# Substitutions in a minibinder against a Brachyspira HIRAN domain-containing protein

The target comes from a HIRAN domain-containing protein of Brachyspira: MNKSTKHTTYIINHEESFKRIIINRNYKTKRYYIDFFVAGYKYNDGKDLIYSLLKNEPINLVHEIANPYDRFAIAIYDKDFVRLGYVPSVISPLISYKLEDKRNRVYAIIKNVKLDAADECKIEIRVFIDIDKKKKRAV

The starting design is a 92-residue minibinder: QVVVDLGGGPFSFPFNPNMPPAAFRAASRRFLADARAERPAPEARGFGEALDQAQRTHRRVVRARDRGDPRRLARERARLQIQRVVLALILE

This is the structural model for those sequences.
């Protein structure tokens, strides 16, 4: 009858509001990924580290718990610990929540770098979220 | 319009783009109360703050609609759609 898929993809794209965000969720494994462009990236006059960024490089996500302006702020650092910018505030609550739950394995890579795009579209990130459903509650 | 399917989880949030602000607030308070009752840990507290952000966005949707500002209306509706998906996935 219907071939039921066990995953759902949420694609939210509005060119006038903000750049493309993809949330792909696999219901069978409860693992998914989130794609977004780095927010707050500023091109730095031709001396920018963006020329050293490579597709598939790991990046670091740091939840700025003490950030006075946004308690969900997640800073993005490259492999050399240089700050690239932030996770868009509209999705940072999800990622911060998953980072704080130790049952999750959260990791991220550079999905794409487009040097000739507007700054808000230059660096695309993919965050993977794996939920270890085999891990029993200790209680 | 974004459809969220949580597989029947206890924190399902109805998504209705035409929901009146009072109904949105009531549904939001139920989500917060349920999250606190079932998950009193720090992540439940973070959920309340994320819900407050969605409530503020919803008020901006209503204001933009009432002022007849179509660019702002589209922007705030898109933001709210993402926020609703985020809230649903936080509960997983």
């Amino acid at each position: 009858m219907n071939k039921s898929t066990k995953h759902t993809t949420y694609i939210i794209n509005h060119e006038e509001s903000f750049k493309r965000i993809i949330i792909n969720r696999n219901y069978k494994t409860k693992r998914y990924y989130i794609d977004f462009f780095v927010a707050g990236y500023k091109y730095n006059d031709g001396k920018d580290l963006i020329y050293s960024l490579l597709k598939n490089e790991p990046i670091n996500l740091v939840h700025e718990i003490a950030n006075p302006y946004d308690r969900f702020a997640i800073a993005i650092y490259d492999k050399d610990f240089v700050r690239l910018g932030y996770v868009p505030s509209v999705i940072s609550p999800l990622i911060s929540y998953k980072l704080e739950d130790k049952r999750n394995r959260v990791y991220a890579i550079i999905k794409n770098v487009k040097l000739d795009a507007a700054d808000e579209c230059k660096i695309e990130i993919r965050v993977f979220i794996d939920i270890d459903k085999k891990k029993k509650r200790a209680v | 319009q974004v459809v969220v399917d949580l597989g029947g989880g206890p924190f399902s949030f109805p998504f209705n783009p035409n929901m009146p602000p009072a109904a949105f607030r009531a549904a939001s308070r139920r989500f917060l109360a349920d999250a606190r009752a079932e998950r009193p840990a720090p992540e439940a507290r973070g959920f309340g703050e994320a819900l407050d952000q969605a409530q503020r966005t919803h008020r901006r949707v209503v204001r933009a609609r009432d002022r007849g500002d179509p660019r702002r209306l589209a922007r705030e509706r898109a933001r709210l759609q993402i926020q609703r998906v985020v809230l649903a996935l936080i509960l997983e």

The target's site combines strands carrying Tyr10, Ile12 and Arg25, a helix carrying Ile91, Pro93, Leu94 and Tyr97, and loops carrying Arg71, Phe72 and Val90. The binder's third helix lays Ile82, Val86, Leu89 and Ile90 across this largely hydrophobic surface, while its second helix meets the target's Arg71 and Phe72.

All structures and outcomes here are computed predictions, judged at the interface, rather than measurements. Each variant is built on the running best and ranked against it.

## Phe47Met

Does Phe47Met make this a better binder?

Prediction: Yes, it does. Phe47, in the binder's second helix, has no steady contact, whereas methionine rests against target Tyr97 and makes a backbone hydrogen bond to it. A flexible side chain may fit here more easily than a rigid ring. Binder Gln1 and Val3 also gain backbone hydrogen bonds with target Ile21. This becomes the running best.

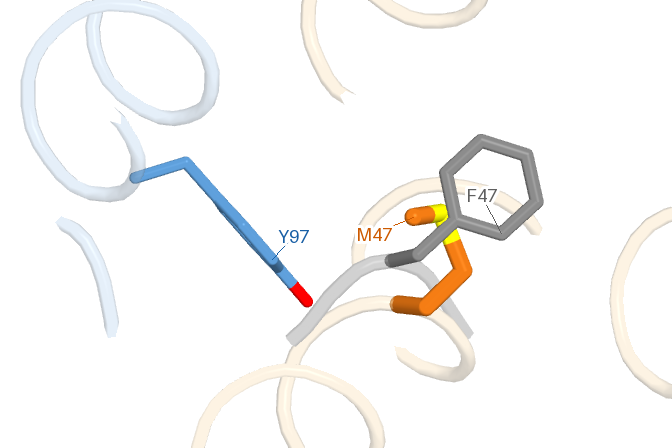
Phe47Met beside target Tyr97, with the old side chain gray, the new one orange and the target blue. Here and below, any dashes link polar atoms that lie close in one sampled model; the text goes by what most predictions agree on, which may be fewer bonds.

## Arg77Leu

What does Arg77Leu do to the interaction?

Prediction: It loosens it. Neither residue holds a target contact from this third-helix position, yet the pose shifts and the binder's backbone bonds with target Ile21 disappear. The effect seems indirect, and we keep arginine.

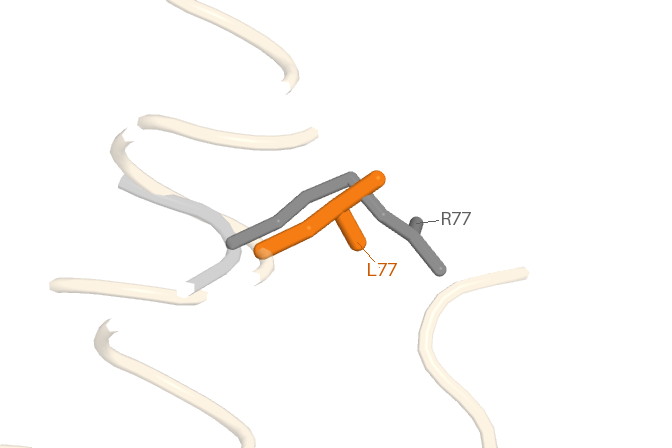
Arg77Leu, with no target residue close enough to draw.

## Val85Trp

Would Val85Trp improve, impair or maintain binding?

Prediction: It likely impairs binding. Valine, in the third helix, only grazes target Ile23. Tryptophan reaches target Tyr10 and Ile12, but binder Phe13 loses Tyr10 and binder Gln1 loses target Ile11. The large ring may crowd its neighbors, and valine stays.

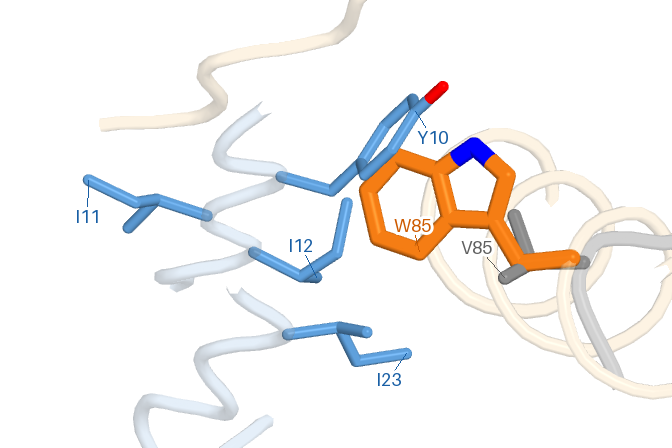
Val85Trp with target Tyr10, Ile11, Ile12 and Ile23.

## Phe13Val/Glu38Phe

Does Phe13Val/Glu38Phe improve complementarity at the interface?

Prediction: Yes, binding is expected to improve. Binder loop position 13 gives up its contact with target Tyr10, while position 38, in the first helix, has no steady partner before or after. Binder Asp5 gains a backbone hydrogen bond to Tyr10 and binder Val85 settles against it, although the bonds with target Ile21 go. We cannot credit either substitution alone, and both are carried forward.

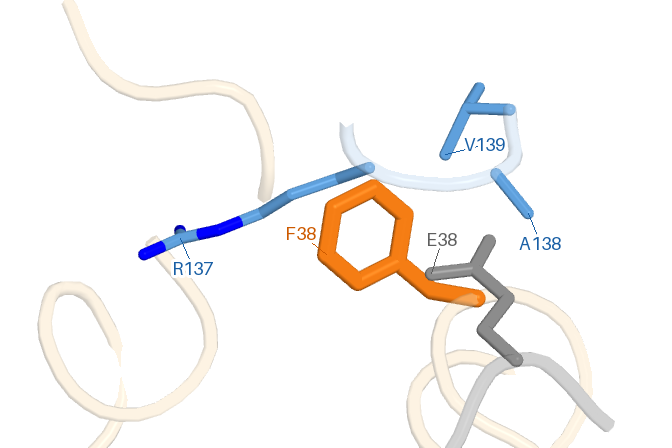
Glu38Phe with target Arg137, Ala138 and Val139.

## Ile90Lys

What happens to binding in the Ile90Lys variant?

Prediction: It likely falls sharply. Binder Ile90 lies against target Pro93, Leu94 and Tyr97, and with lysine the binder can no longer be placed reliably. Burying a charge in this hydrophobic patch is probably costly. We keep isoleucine.

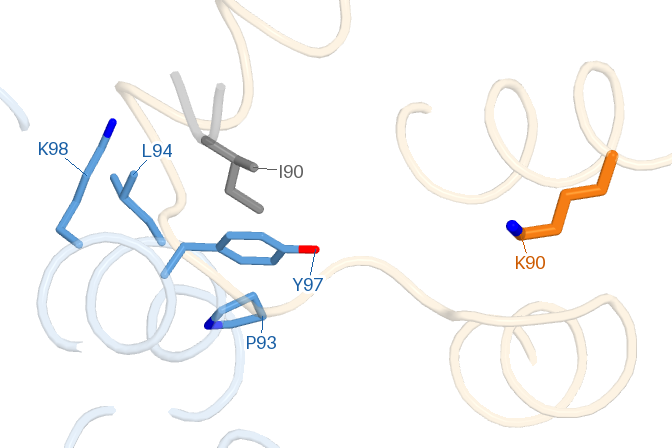
Ile90Lys laid onto the earlier pose, with target Pro93, Leu94, Tyr97 and Lys98.

## Val85Ile

Does Val85Ile make a better binder?

Prediction: No, a worse one. Both side chains touch target Tyr10, but binder Leu89 loses target Arg25, and binder Ile90 loses its backbone hydrogen bond to target Lys98. As with tryptophan, extra bulk may disturb the surrounding fit, so valine remains.

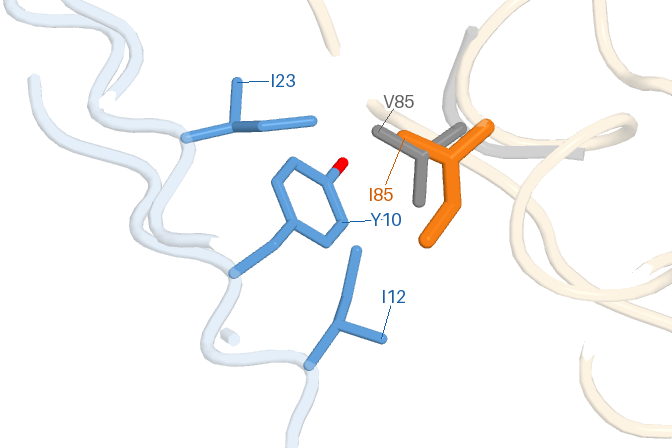
Val85Ile with target Tyr10, Ile12 and Ile23.

## Pro42Phe

What does Pro42Phe do to the interaction?

Prediction: It tightens it. Neither residue steadily touches the target. Nearby, however, binder Arg45 gains packing and a hydrogen bond with target Tyr97, while binder Met47 loses its backbone bond to Tyr97 and reaches target Phe72. Removing proline may let this part of the first helix settle differently. This is the new running best.

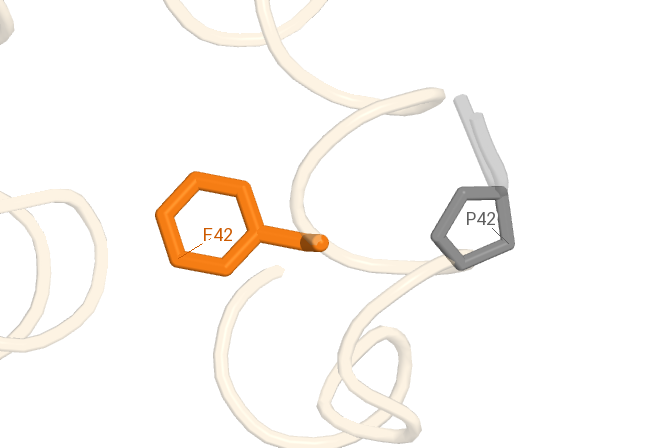
Pro42Phe, with the old binder laid onto the new pose and no target residue near enough to draw.

## Leu6Met

Would Leu6Met improve, impair or maintain binding?

Prediction: It likely maintains binding. Leucine, in the binder's N-terminal loop, touches target Tyr10, and methionine does not. The pose shifts and binder Val4 and Asp5 also let go of Tyr10, suggesting that these contacts are dispensable. The running best stands.

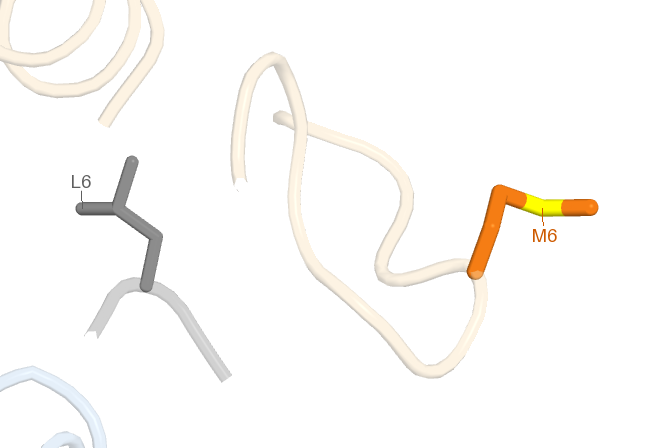
Leu6Met, with the old binder laid onto the new pose and no target residue within drawing range.

## Gly46Tyr

Does Gly46Tyr improve the fit to the target?

Prediction: No, modelled binding is far worse. Gly46, in the loop before the binder's second helix, makes a backbone hydrogen bond to target Arg71. With tyrosine, no dependable pose emerges. The turn may need glycine's small size or backbone freedom, and we retain it.

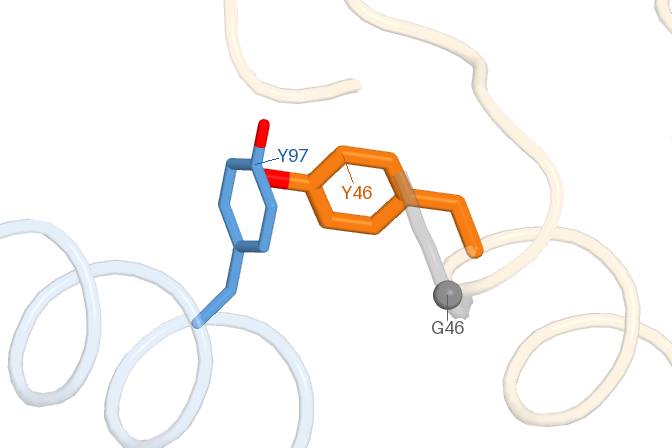
Gly46Tyr laid onto the earlier pose, beside target Tyr97.

## Gln1Glu

What happens to binding with Gln1Glu?

Prediction: It likely stays put. The binder's terminal glutamine touches and hydrogen-bonds to target Asn13, whereas glutamate only brushes target Ile12. A bond at a presumably mobile chain end may be worth little. The substitution is not kept.

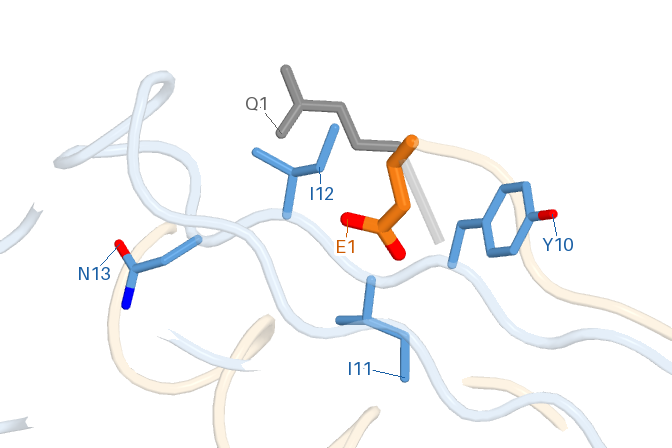
Gln1Glu with target Tyr10, Ile11, Ile12 and Asn13.

## Ala78Tyr

Does Ala78Tyr make a better binder?

Prediction: No, it is about the same. From the third helix, alanine scarcely reaches target Ile12 and Asn13, while tyrosine lies against both and His14. Binder Asp5 loses its bond to target Tyr10. The added contact brings no evident net gain, so alanine stays.

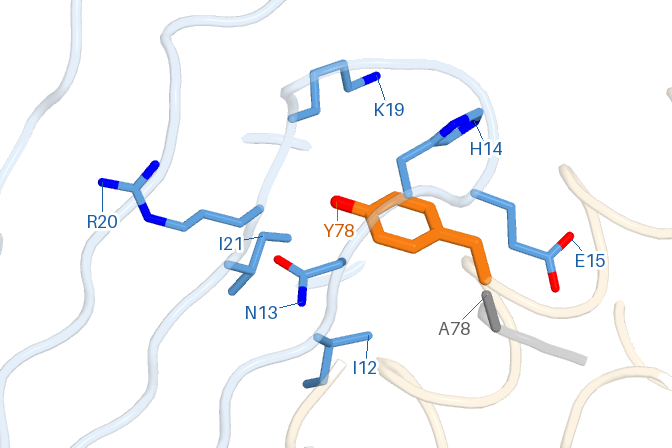
Ala78Tyr among target residues including Ile12, Asn13 and His14.

## Arg75Tyr/Arg79Asn

What does Arg75Tyr/Arg79Asn do to the interaction?

Prediction: Nothing notable; the interaction holds. In the binder's third helix, Tyr75 meets target His14 and Glu16, where arginine had no steady partner. Position 79 keeps target Val90 but trades a hydrogen bond with target Ser89 for one with His14. It looks like an even exchange, and neither substitution is adopted.

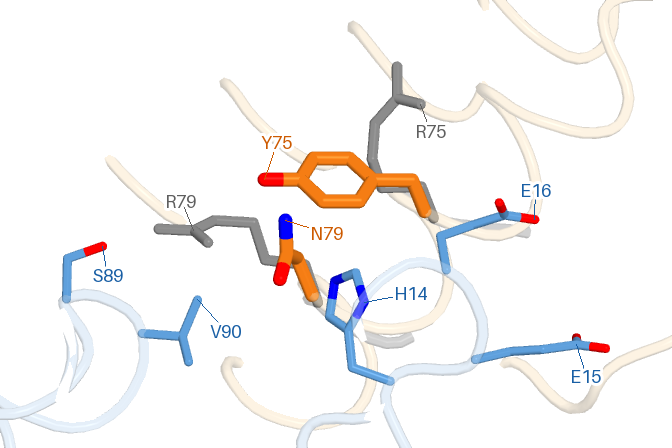
Arg75Tyr/Arg79Asn with target His14, Glu15, Glu16, Ser89 and Val90.

## Val4Met

Would Val4Met improve, impair or maintain binding?

Prediction: It likely maintains binding. The longer side chain leaves target Tyr10 for Thr9 and Ile23. Binder Val2 picks up Tyr10 as binder Asp5 and Leu6 release it, so this loop seems to have several comparable arrangements. The running best is unchanged.

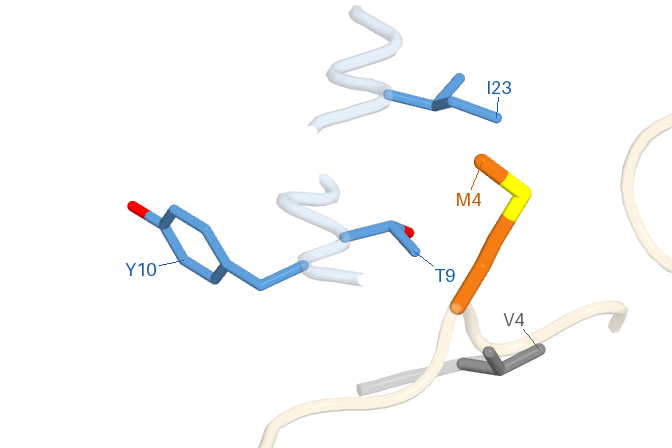
Val4Met with target Thr9, Tyr10 and Ile23.

## Val3Leu/Ile90Arg

Does Val3Leu/Ile90Arg improve complementarity?

Prediction: No, computed binding worsens greatly. Binder Val3 only skims target Thr9, Tyr10 and Ile11, while binder Ile90 sits against target Leu94 and Tyr97. The variant has no trustworthy pose. Given Ile90Lys, the charge at position 90 is the likelier culprit, although Val3Leu is not tested alone. Both are dropped.

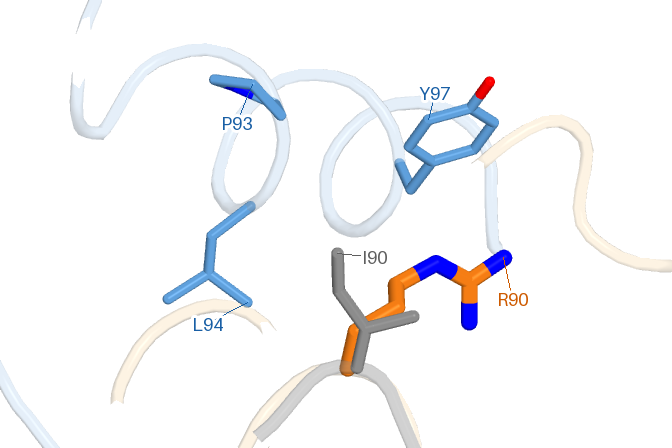
Ile90Arg with target Pro93, Leu94 and Tyr97.

## Val2Trp/Ile82Val

What happens to binding with Val2Trp/Ile82Val?

Prediction: It likely stays level. Binder position 2 still touches target Ile12. In the third helix, position 82 keeps target Ile12 and Val90 and adds Ile21. Both remain hydrophobic, which may be enough here. Neither is carried forward.

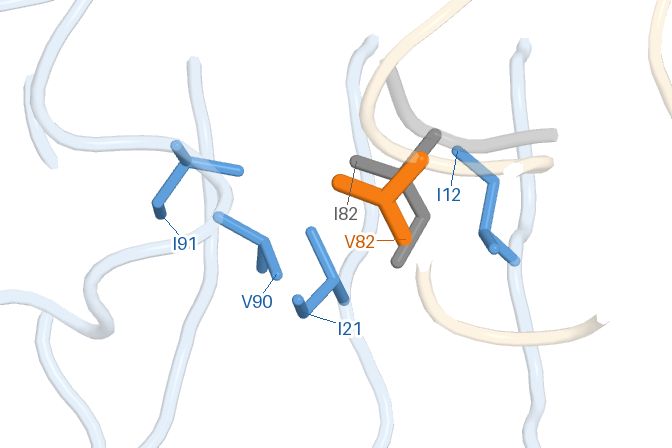
Ile82Val with target Ile12, Ile21, Val90 and Ile91.

## Arg45Leu

Does Arg45Leu make a better binder?

Prediction: No, it is much the same. Leucine, in the first helix, preserves the packing against target Tyr97 without arginine's hydrogen bond, suggesting that this bond is not essential. Arginine stays.

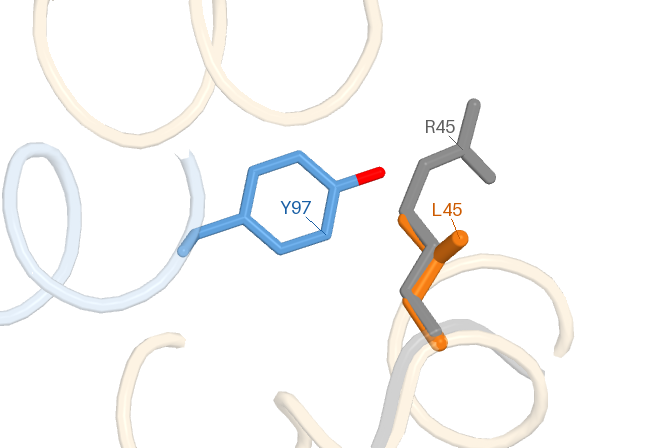
Arg45Leu beside target Tyr97.

## Val86Ile/Glu92Asp

What does Val86Ile/Glu92Asp do to the interaction?

Prediction: Little; the interaction holds. Binder Ile86 covers target Ile91 and Leu94 as valine does. At the binder's C-terminus, aspartate keeps the salt bridge to target Arg25 and adds one to Lys30. The conserved chemistry probably explains the tie, and the running best stands.

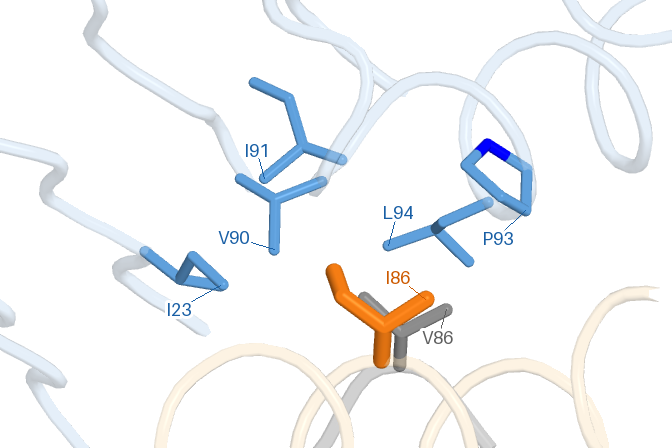
Val86Ile among target residues including Ile91 and Leu94.

## Val4Ile/Glu92Asp

Would Val4Ile/Glu92Asp improve, impair or maintain binding?

Prediction: It likely maintains binding. Binder position 4 loses target Tyr10, as do its neighbors Asp5 and Leu6, while binder Asp92 still pairs with target Arg25. Either acid seems to serve, and the loop again looks tolerant. Neither substitution is kept.

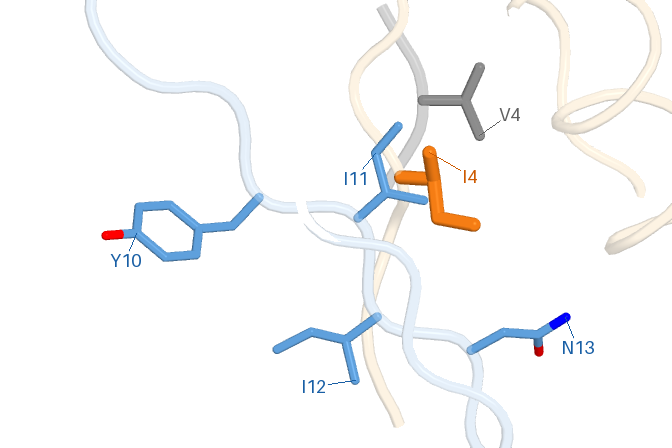
Val4Ile with target Tyr10, Ile11, Ile12 and Asn13.

## The design and its target

The overall best carries Phe13Val/Glu38Phe/Pro42Phe/Phe47Met. It ranks far above the start in predicted binding, and its interface is modelled with confidence.

Its sequence is: QVVVDLGGGPFSVPFNPNMPPAAFRAASRRFLADARAFRPAFEARGMGEALDQAQRTHRRVVRARDRGDPRRLARERARLQIQRVVLALILE

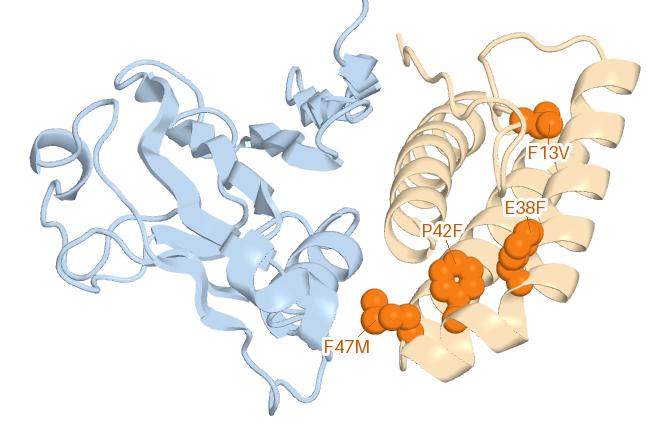
The whole complex, with the target pale blue, the binder pale orange and side chains that differ from the start as orange spheres.

What does this target want from a binder? The predictions favor a hydrophobic face on the third helix, with binder Ile82, Val86, Leu89 and Ile90 covering target Ile12, Val90, Ile91, Leu94 and Tyr97. Valine or isoleucine appears acceptable at 82 and 86, while 85 does better with valine than with either larger residue tried.

Around target Arg71, Phe72 and Tyr97, they favor glycine at binder position 46, methionine at 47 and a side chain at 45 that can lie against tyrosine, supported by phenylalanine rather than proline at 42. Binder Val13 and Phe38 are favored as a pair, and either acid at 92 meets target Arg25.

Rearranging contacts at the binder's N-terminus or at 75, 78 and 79 brings no predicted gain. The changes to avoid, on these predictions, are leucine at 77, extra bulk at 85 and, above all, a large ring at 46 or a positive charge at 90.